# Reading a nanobody interface, one substitution at a time

The target is the three-helix bundle dimerization domain-containing protein from Microbacterium; the sequence shown may be one domain of it. The binder is a nanobody of 113 residues. Structures and outcomes here are all computed, none measured, so whether any of these designs really binds is unknown.

Target: MSATNPHDEYEALLYATERLLRRFPDVAEEAILQLIAGEVATFDHAKFRDYVPVLVEGRVRRQLQRTARGTAADTLLAS

Starting binder: DVQLVESGGGLVQPGGSLRLSCAASESFISGNAMAWYRQGPGEQRELVAVIDDGGESDYADSVKGRFTISRDNAKNMVYLLMSNLRPEDTAVYYCNRGRDSPWGQGTQVTVSS

Computed backbone of the complex, before any changes:
């Protein structure tokens, strides 16, 4: 129930990072971390932050999936 | 200041489809990410799908490929289209912008074998 607690958001982002690292073992860890940080920044003004980790993970996952299909420029621009 | 109302639930056969609706005030919905949750008998409420204010969405693994969340910002509506329903999807479904915001009564979905 601590949806707006910064500790809970941070913890959820750590688990999301771990899942992404496991799913995309050929992508450098620093690249994944930078993509996550970039997406988190887009939510700086969000009033209700319960879904930030889910949305961030989804956005990064989709970017990485598109990179696997040869759209690397879009992924690098997003970071 | 405005009650959140979920609707569209019902009894459906496995493999069937339902569309859930969530209505609330503009101030509750506009500019906010919105989500659908569900709570089965004796279970904790779990996140099912989320949609941000720009329309980008994500899903729990258990429903990915079968459920679609959408929103109509002009009408202050959020929807959950459920396809290929399974008995384990039986639950009360809730819509909200965050766990600490007021909850509606939910809408019951029952998938009978």
């Amino acid at each position: 129930m601590s949806a707006t607690n910064p500790h809970d958001e941070y913890e959820a982002l750590l688990y999301a990072t771990e899942r992404l690292l496991r799913r995309f073992p050929d992508v450098a860890e620093e690249a994944i971390l930078q993509l996550i940080a970039g997406e988190v920044a887009t939510f700086d003004h969000a009033k209700f932050r319960d879904y930030v980790p889910v949305l961030v993970e989804g956005r990064v996952r989709r970017q990485l999936q598109r990179t696997a299909r040869g759209t690397a420029a879009d992924t690098l621009l997003a970071s | 200041d405005v009650q959140l109302v979920e609707s569209g639930g019902g009894l459906v056969q496995p493999g069937g489809s339902l569309r859930l609706s969530c209505a609330a005030s503009e101030s509750f919905i506009s500019g906010n990410a919105m989500a659908w949750y569900r709570q089965g008998p004796g279970e904790q409420r779990e996140l099912v799908a989320v949609i941000d204010d720009g329309g980008e969405s994500d899903y729990a693994d258990s429903v990915k490929g079968r459920f679609t969340i959408s929103r109509d910002n002009a009408k202050n509506m959020v929807y959950l289209l459920m396809s290929n329903l399974r008995p384990e999807d039986t639950a009360v479904y809730y819509c909200n912008r965050g766990r600490d915001s007021p909850w509606g009564q939910g809408t019951q979905v029952t998938v009978s074998s």

Residues are numbered sequentially along each chain. The binder sits on a mostly helical face of the target, with Phe43, Tyr51, Val54, Leu55, Gly58, Arg59, Arg61 and Arg62 in helices and Met1, Thr4, Phe48 and Asp50 in loops.

Two regions of that face differ in character. Around target Tyr51 the surface is largely aromatic and greasy: binder Ala35, Tyr37, Leu47 and Val50 pack there, while Asn96 and Gly98 in CDR3 hydrogen-bond to Tyr51 through their backbones. Binder Asn32 and Arg97 lie against target Phe48, and the backbone of Arg99 bonds to Asp50. The other region is rich in arginine. There, CDR2 supplies acids: Asp52 pairs with Arg59, Glu56 with Arg59 and Arg62, and Asp58 with Arg61 and Arg62. One framework residue, Lys64, sits near Arg61 with the same charge.

Each candidate below changes the parent, meaning the best design so far. Try to guess each answer before reading on.

## D58E

Asp58, in CDR2, forms salt bridges with target Arg61 and Arg62. The substitution keeps the negative charge and lengthens the side chain. How does the D58E variant stack up against the parent on predicted binding?

Ahead of it, so D58E becomes the new parent. In the model, Glu58 keeps both salt bridges and also packs on target Val54, Leu55 and Gly58. The likely reason is reach: the longer acid holds its charge pairing while touching more of the helix.

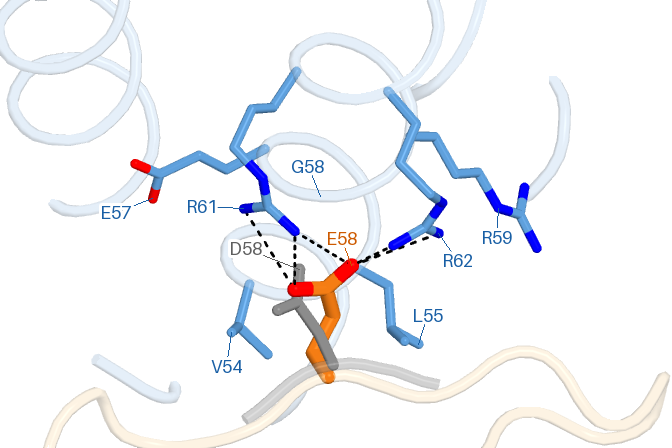
D58E, with the old side chain in gray, the new one in orange, and target residues including Val54, Leu55, Gly58, Arg61 and Arg62 in blue. In every panel, a dashed line is a polar contact in that particular model; the description keeps to bonds found in a majority of the models.

## G98M/R99Y

Both positions are in CDR3. Gly98 bonds through its backbone to target Tyr51; Arg99 packs on Thr4 and bonds through its backbone to Asp50. Had the designers chosen G98M/R99Y, would the binder be expected to hold the target more firmly?

No, far less firmly, by prediction, and the parent stays. The model finds no placement it trusts, so the new contacts can't be read. Methionine may be too bulky where glycine had no side chain, but the pair was changed together and neither can be blamed alone.

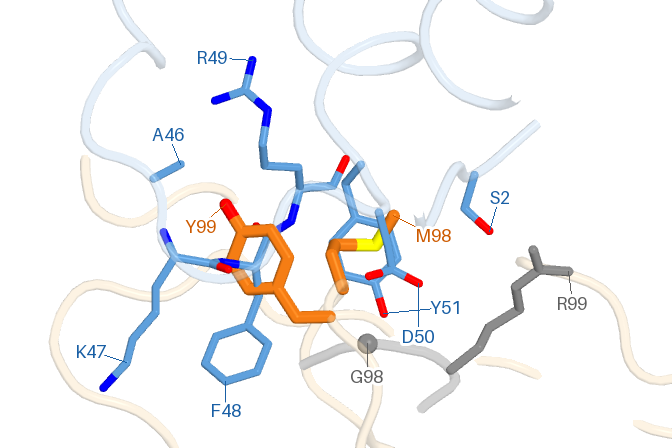
G98M and R99Y laid onto the parent's pose, with target residues including Phe48, Asp50 and Tyr51.

## A35V/R99S

Ala35, in CDR1, packs on target Tyr51. Arg99 is again the CDR3 residue that touches Thr4 and bonds through its backbone to Asp50. Please excuse the basic question, but what does A35V/R99S do to predicted affinity?

It reduces it by a large margin, and the parent is kept. Again no reliable pose emerges. Serine is much shorter than arginine, which could cost the contact with Thr4, though the added bulk of valine may matter as much.

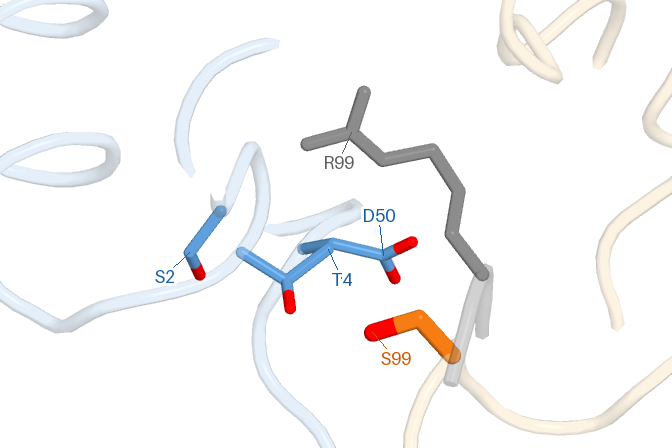
R99S, with target residues Ser2, Thr4 and Asp50.

## E58Q/R97W

Glu58 now pairs with target Arg61 and Arg62 and packs on Val54, Leu55 and Gly58. Arg97, in CDR3, packs on Phe48. Glutamine is close to glutamate in size but neutral; tryptophan is large and aromatic. How does the E58Q/R97W variant compare with the parent on predicted binding?

Far behind it, so the parent stands. The model offers no dependable pose. Losing the negative charge opposite two arginines is a plausible cost, but the tryptophan arrives at the same time and the two effects can't be separated.

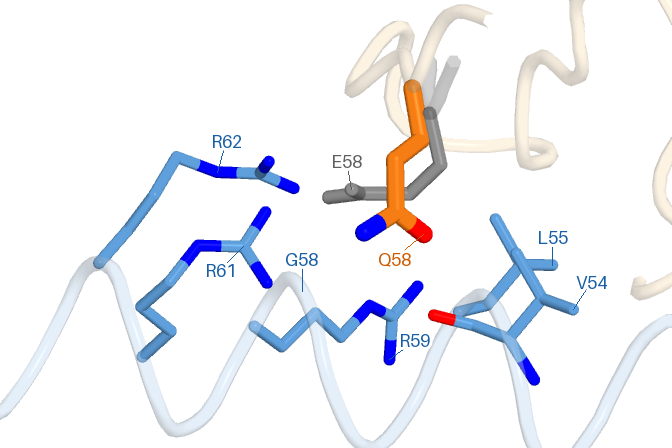
E58Q, with target residues including Val54, Leu55, Arg61 and Arg62.

## G54D

Gly54 is in CDR2 and has no steady contact with the target. Aspartate would add another negative charge to a loop that already faces arginines. Had the designers chosen G54D, would the predicted grip be firmer?

No, less firm, and the parent is unchanged. Asp54 finds no steady target contact either. An inference is that it crowds negative charge near the binder's own Asp52 without gaining a partner on the target.

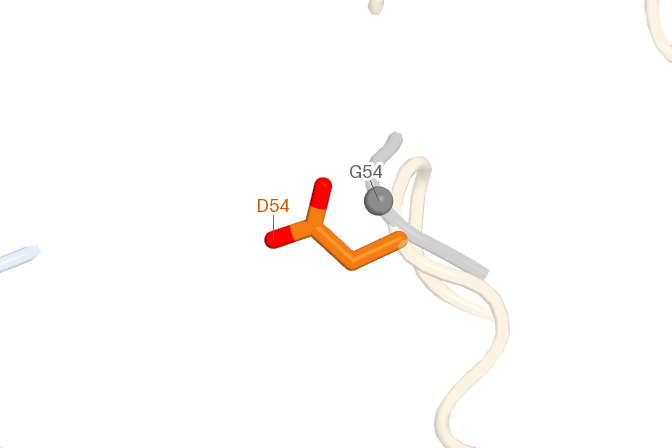
G54D, where no target residue is close enough to be drawn.

## N32Y/S101A

Asn32, in CDR1, packs on target Phe48. Ser101, in CDR3, only grazes the same phenylalanine. What does N32Y/S101A do to predicted affinity, given that an aromatic ring might be expected to suit Phe48?

It lowers it severely, and the parent remains. Yet Tyr32 still packs on Phe48, and Ala101 now does too. The contacts don't explain this result; they show only that touching Phe48 is not enough.

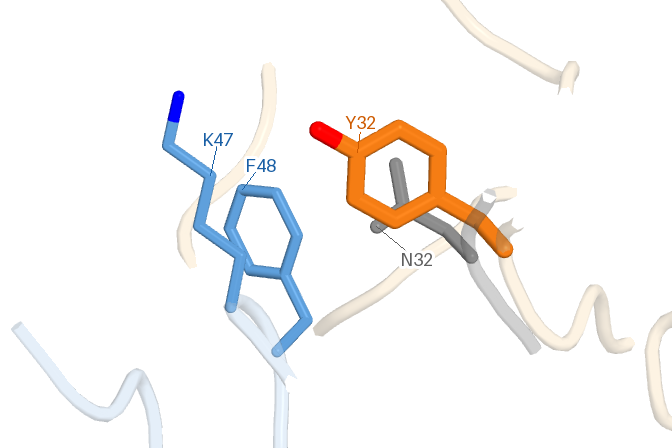
N32Y, with target residues Lys47 and Phe48.

## S57A

Ser57, in CDR2, makes only slight contact with target Arg62 in the parent. Alanine removes its hydroxyl group. How does the S57A variant stack up against the parent on predicted binding?

Roughly level, so the parent is retained. Ala57 touches Arg62 just as lightly. With so little contact at stake, the lost polar group probably had little to contribute.

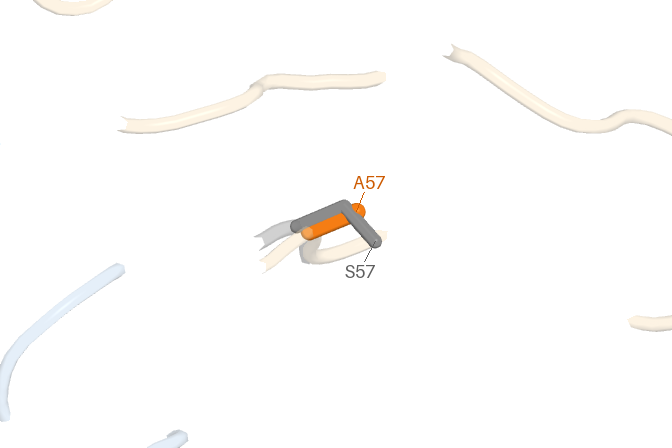
S57A, where no target residue is close enough to be drawn.

## N96S/R97G

These CDR3 neighbors do different jobs: Asn96 bonds through its backbone to target Tyr51, and Arg97 packs its side chain on Phe48. Had the designers chosen N96S/R97G, would the binder be predicted to hold on more firmly?

No, much less firmly, and the parent carries on. No trustworthy pose is available. Glycine has no side chain to cover Phe48, which may account for part of the loss; the share due to serine is unknown.

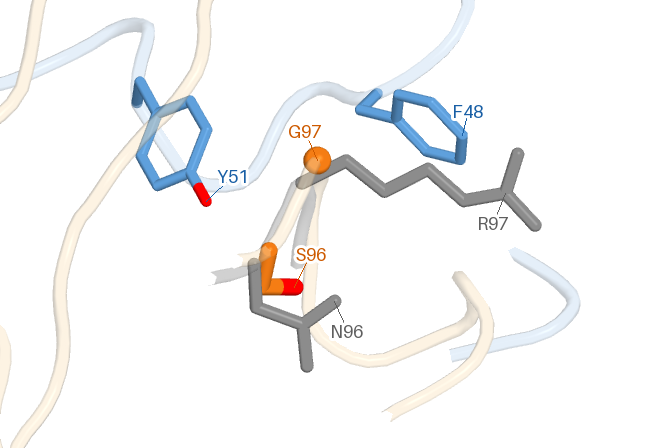
N96S and R97G, with target residues Phe48 and Tyr51.

## R97L/S101T

Arg97 packs on target Phe48, and Ser101 lightly brushes it. Leucine is greasy, and threonine is slightly larger than serine. What does R97L/S101T do to predicted affinity?

It cuts it heavily, leaving the parent in place. Both Leu97 and Thr101 pack on Phe48, so the local contact looks intact or even fuller. The listed contacts offer no explanation for the drop.

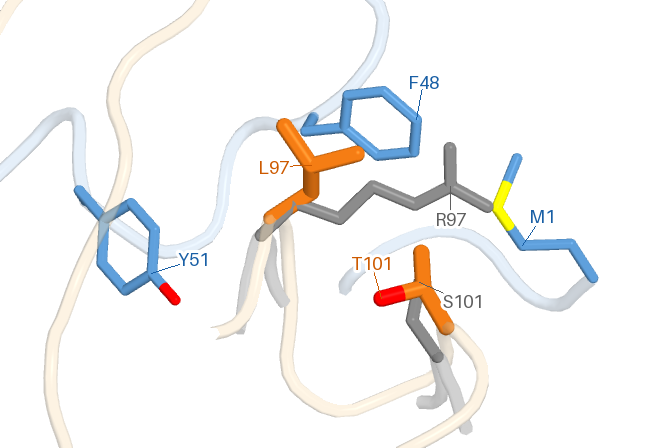
R97L and S101T, with target residues Met1, Phe48 and Tyr51.

## N32G/D100Y

Asn32 packs on target Phe48 from CDR1, while Asp100, in CDR3, just reaches Thr4. How does the N32G/D100Y variant fare against the parent on predicted binding?

Far behind it, and the parent holds. Neither Gly32 nor Tyr100 keeps a steady target contact. Glycine has no side chain to place on Phe48, a likely contributor, though the large new tyrosine could also be disruptive.

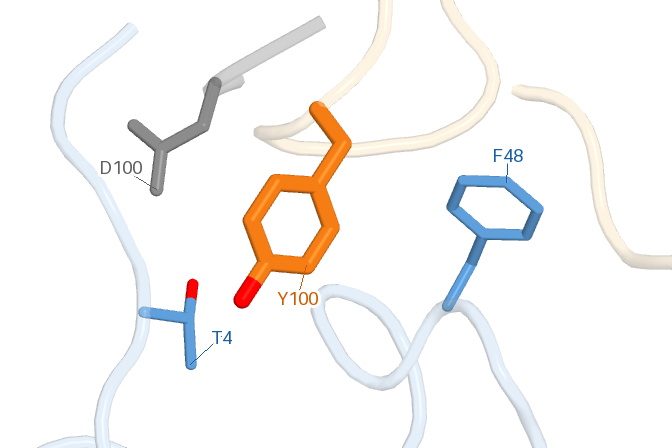
D100Y, with target residues Thr4 and Phe48.

## N32M/A33Y

Both residues are in CDR1: Asn32 packs on target Phe48, and Ala33 on Tyr51. The substitutions bring in two much larger side chains. Had the designers chosen N32M/A33Y, would the predicted hold on the target improve?

No, it weakens greatly, so the parent stays. The model can't place the variant with confidence. Tyrosine in place of small Ala33 may simply need more room than there is, but methionine could share the blame.

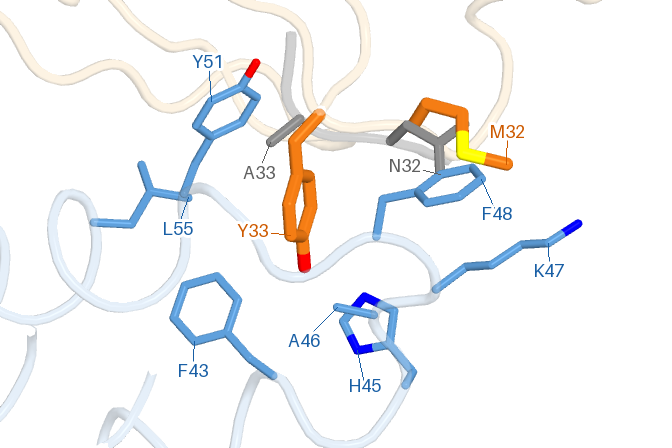
N32M and A33Y, with target residues including Phe43, Phe48, Tyr51 and Leu55.

## E58Y

Here Glu58 is changed alone. It pairs with target Arg61 and Arg62 and packs on Val54, Leu55 and Gly58. Tyrosine offers an aromatic ring but no negative charge. What does E58Y do to predicted affinity?

It reduces it, and the parent is kept. Tyr58 packs only on Val54, and both salt bridges are gone. The ring apparently doesn't make up for the missing charge.

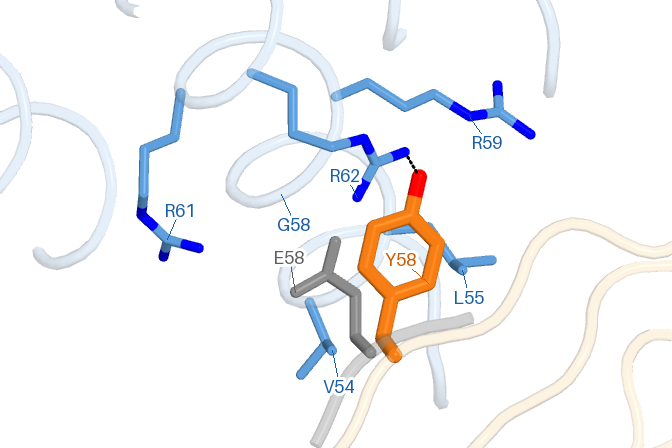
E58Y, with target residues including Val54, Leu55, Arg61 and Arg62.

## D52N/G54D

Asp52, in CDR2, packs on target Leu55 and forms a salt bridge with Arg59. Gly54 has no steady contact. The pair removes one acid from the loop and adds one two positions along. How does the D52N/G54D variant compare with the parent on predicted binding?

Ahead of it, so both substitutions are carried forward. Asn52 still packs on Leu55 but gives up the Arg59 salt bridge, and Asp54 still touches nothing steadily. Elsewhere, Glu56 packs on Arg59 and Arg99 on Met1. Perhaps Asp54 is better tolerated once its acidic neighbor is neutral; D52N was not tried alone.

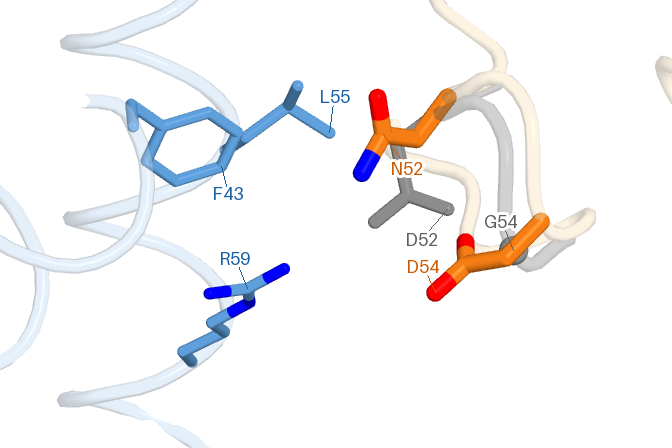
D52N and G54D, with target residues Phe43, Leu55 and Arg59.

## E56W/R97F

Glu56, in CDR2, packs on target Leu55 and Arg59 and forms salt bridges with Arg59 and Arg62. Arg97 packs on Phe48. Both would become aromatic. Had the designers chosen E56W/R97F, would the binder be expected to grip more firmly?

No, far less firmly, and the parent is untouched. There is no pose worth interpreting. Removing an acid that faces two arginines is a reasonable suspect, but R97F is changed with it.

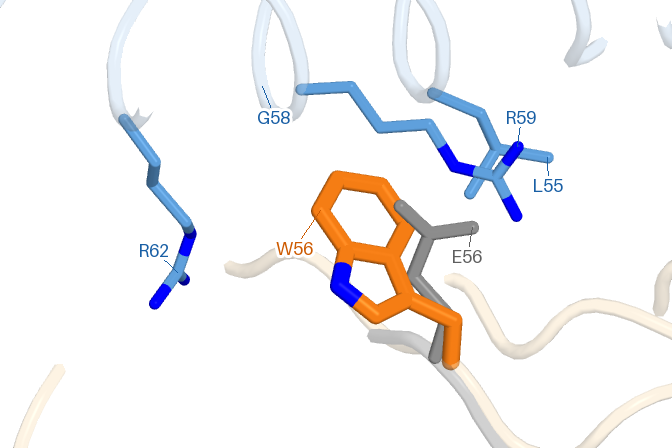
E56W, with target residues Leu55, Gly58, Arg59 and Arg62.

## E58Y, with Asn52 and Asp54 in place

The same substitution now meets a different CDR2. Glu58 still packs on target Val54, Leu55 and Gly58 and pairs with Arg61 and Arg62. What does E58Y do to predicted affinity in this setting?

It reduces it again, and the parent remains. Tyr58 once more keeps only Val54 and loses both salt bridges. The likely cost is the same missing charge.

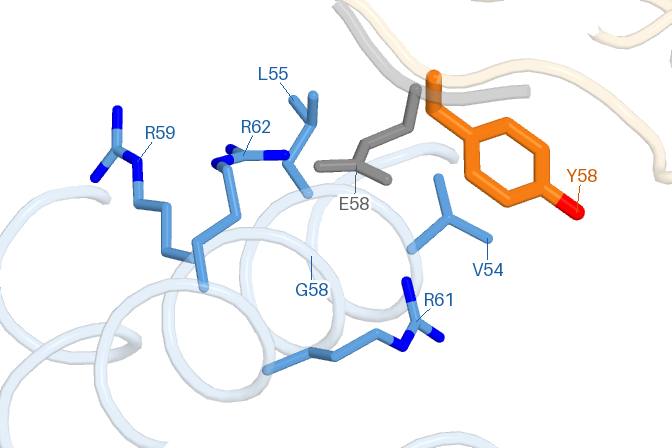
E58Y in the later parent, with target residues including Val54, Leu55, Arg61 and Arg62.

## Y59M/R99Q

Tyr59, in CDR2, has no steady target contact. Arg99 now packs on target Met1 and joins Asp50 both by a backbone hydrogen bond and by a salt bridge. Glutamine is neutral, so that salt bridge can't survive. How does the Y59M/R99Q variant stack up against the parent on predicted binding?

Ahead of it, and it becomes the parent. Gln99 keeps the backbone bond to Asp50 but no longer packs on Met1, and Met59 still has no steady contact. The contacts don't explain the gain, and neither substitution can claim it alone.

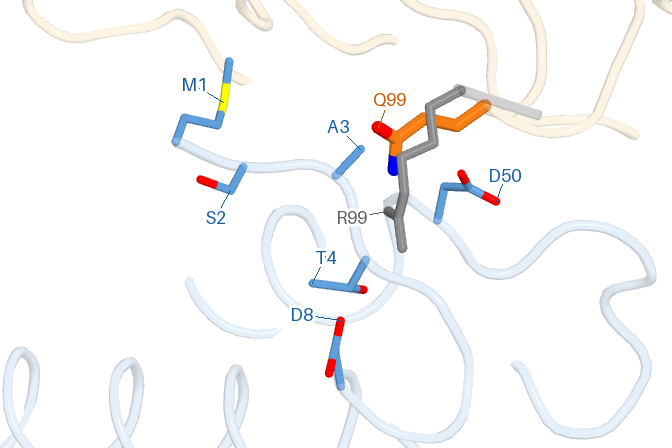
R99Q, with target residues including Met1, Thr4 and Asp50.

## The best design and what this target wants

The last parent is the overall best. It carries D52N, G54D, D58E, Y59M and R99Q, and is predicted to be far better than the start, with a confident modelled interface.

Final binder: DVQLVESGGGLVQPGGSLRLSCAASESFISGNAMAWYRQGPGEQRELVAVINDDGESEMADSVKGRFTISRDNAKNMVYLLMSNLRPEDTAVYYCNRGQDSPWGQGTQVTVSS

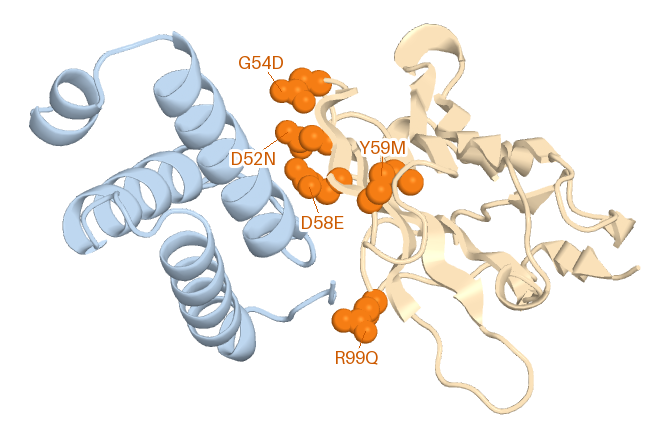
The whole final complex, with the target in pale blue, the binder in pale orange, and the side chains that differ from the start as orange spheres.

The predictions favor acids in CDR2 facing target Arg59, Arg61 and Arg62. Position 58 gives the clearest lesson: glutamate is preferred to aspartate, and tyrosine falls short in two backgrounds. Glu56 also pairs with arginines and is best kept, although its only replacement came with another change. More acid is not automatically better: Asp54 is unfavorable alone, but acceptable alongside Asn52.

CDR3 appears to need its shape preserved. The backbones at 96, 98 and 99 bond to target Tyr51 and Asp50, and changes at 96 or 98 accompany large predicted losses. Position 99 accepts glutamine alongside Y59M, while tyrosine and serine appear only in failing combinations.

Against target Phe48, the predictions favor keeping Asn32 and Arg97. Every combination that replaces either one scores far worse, even when packing survives, though none tests them singly. Around Tyr51, small or greasy residues such as Ala35, Leu47 and Val50 fit the surface, and extra bulk at 33 or 35 is a risk not yet isolated. Position 57 tolerates alanine. Lys64, still near like-charged Arg61, remains an untested place to look next.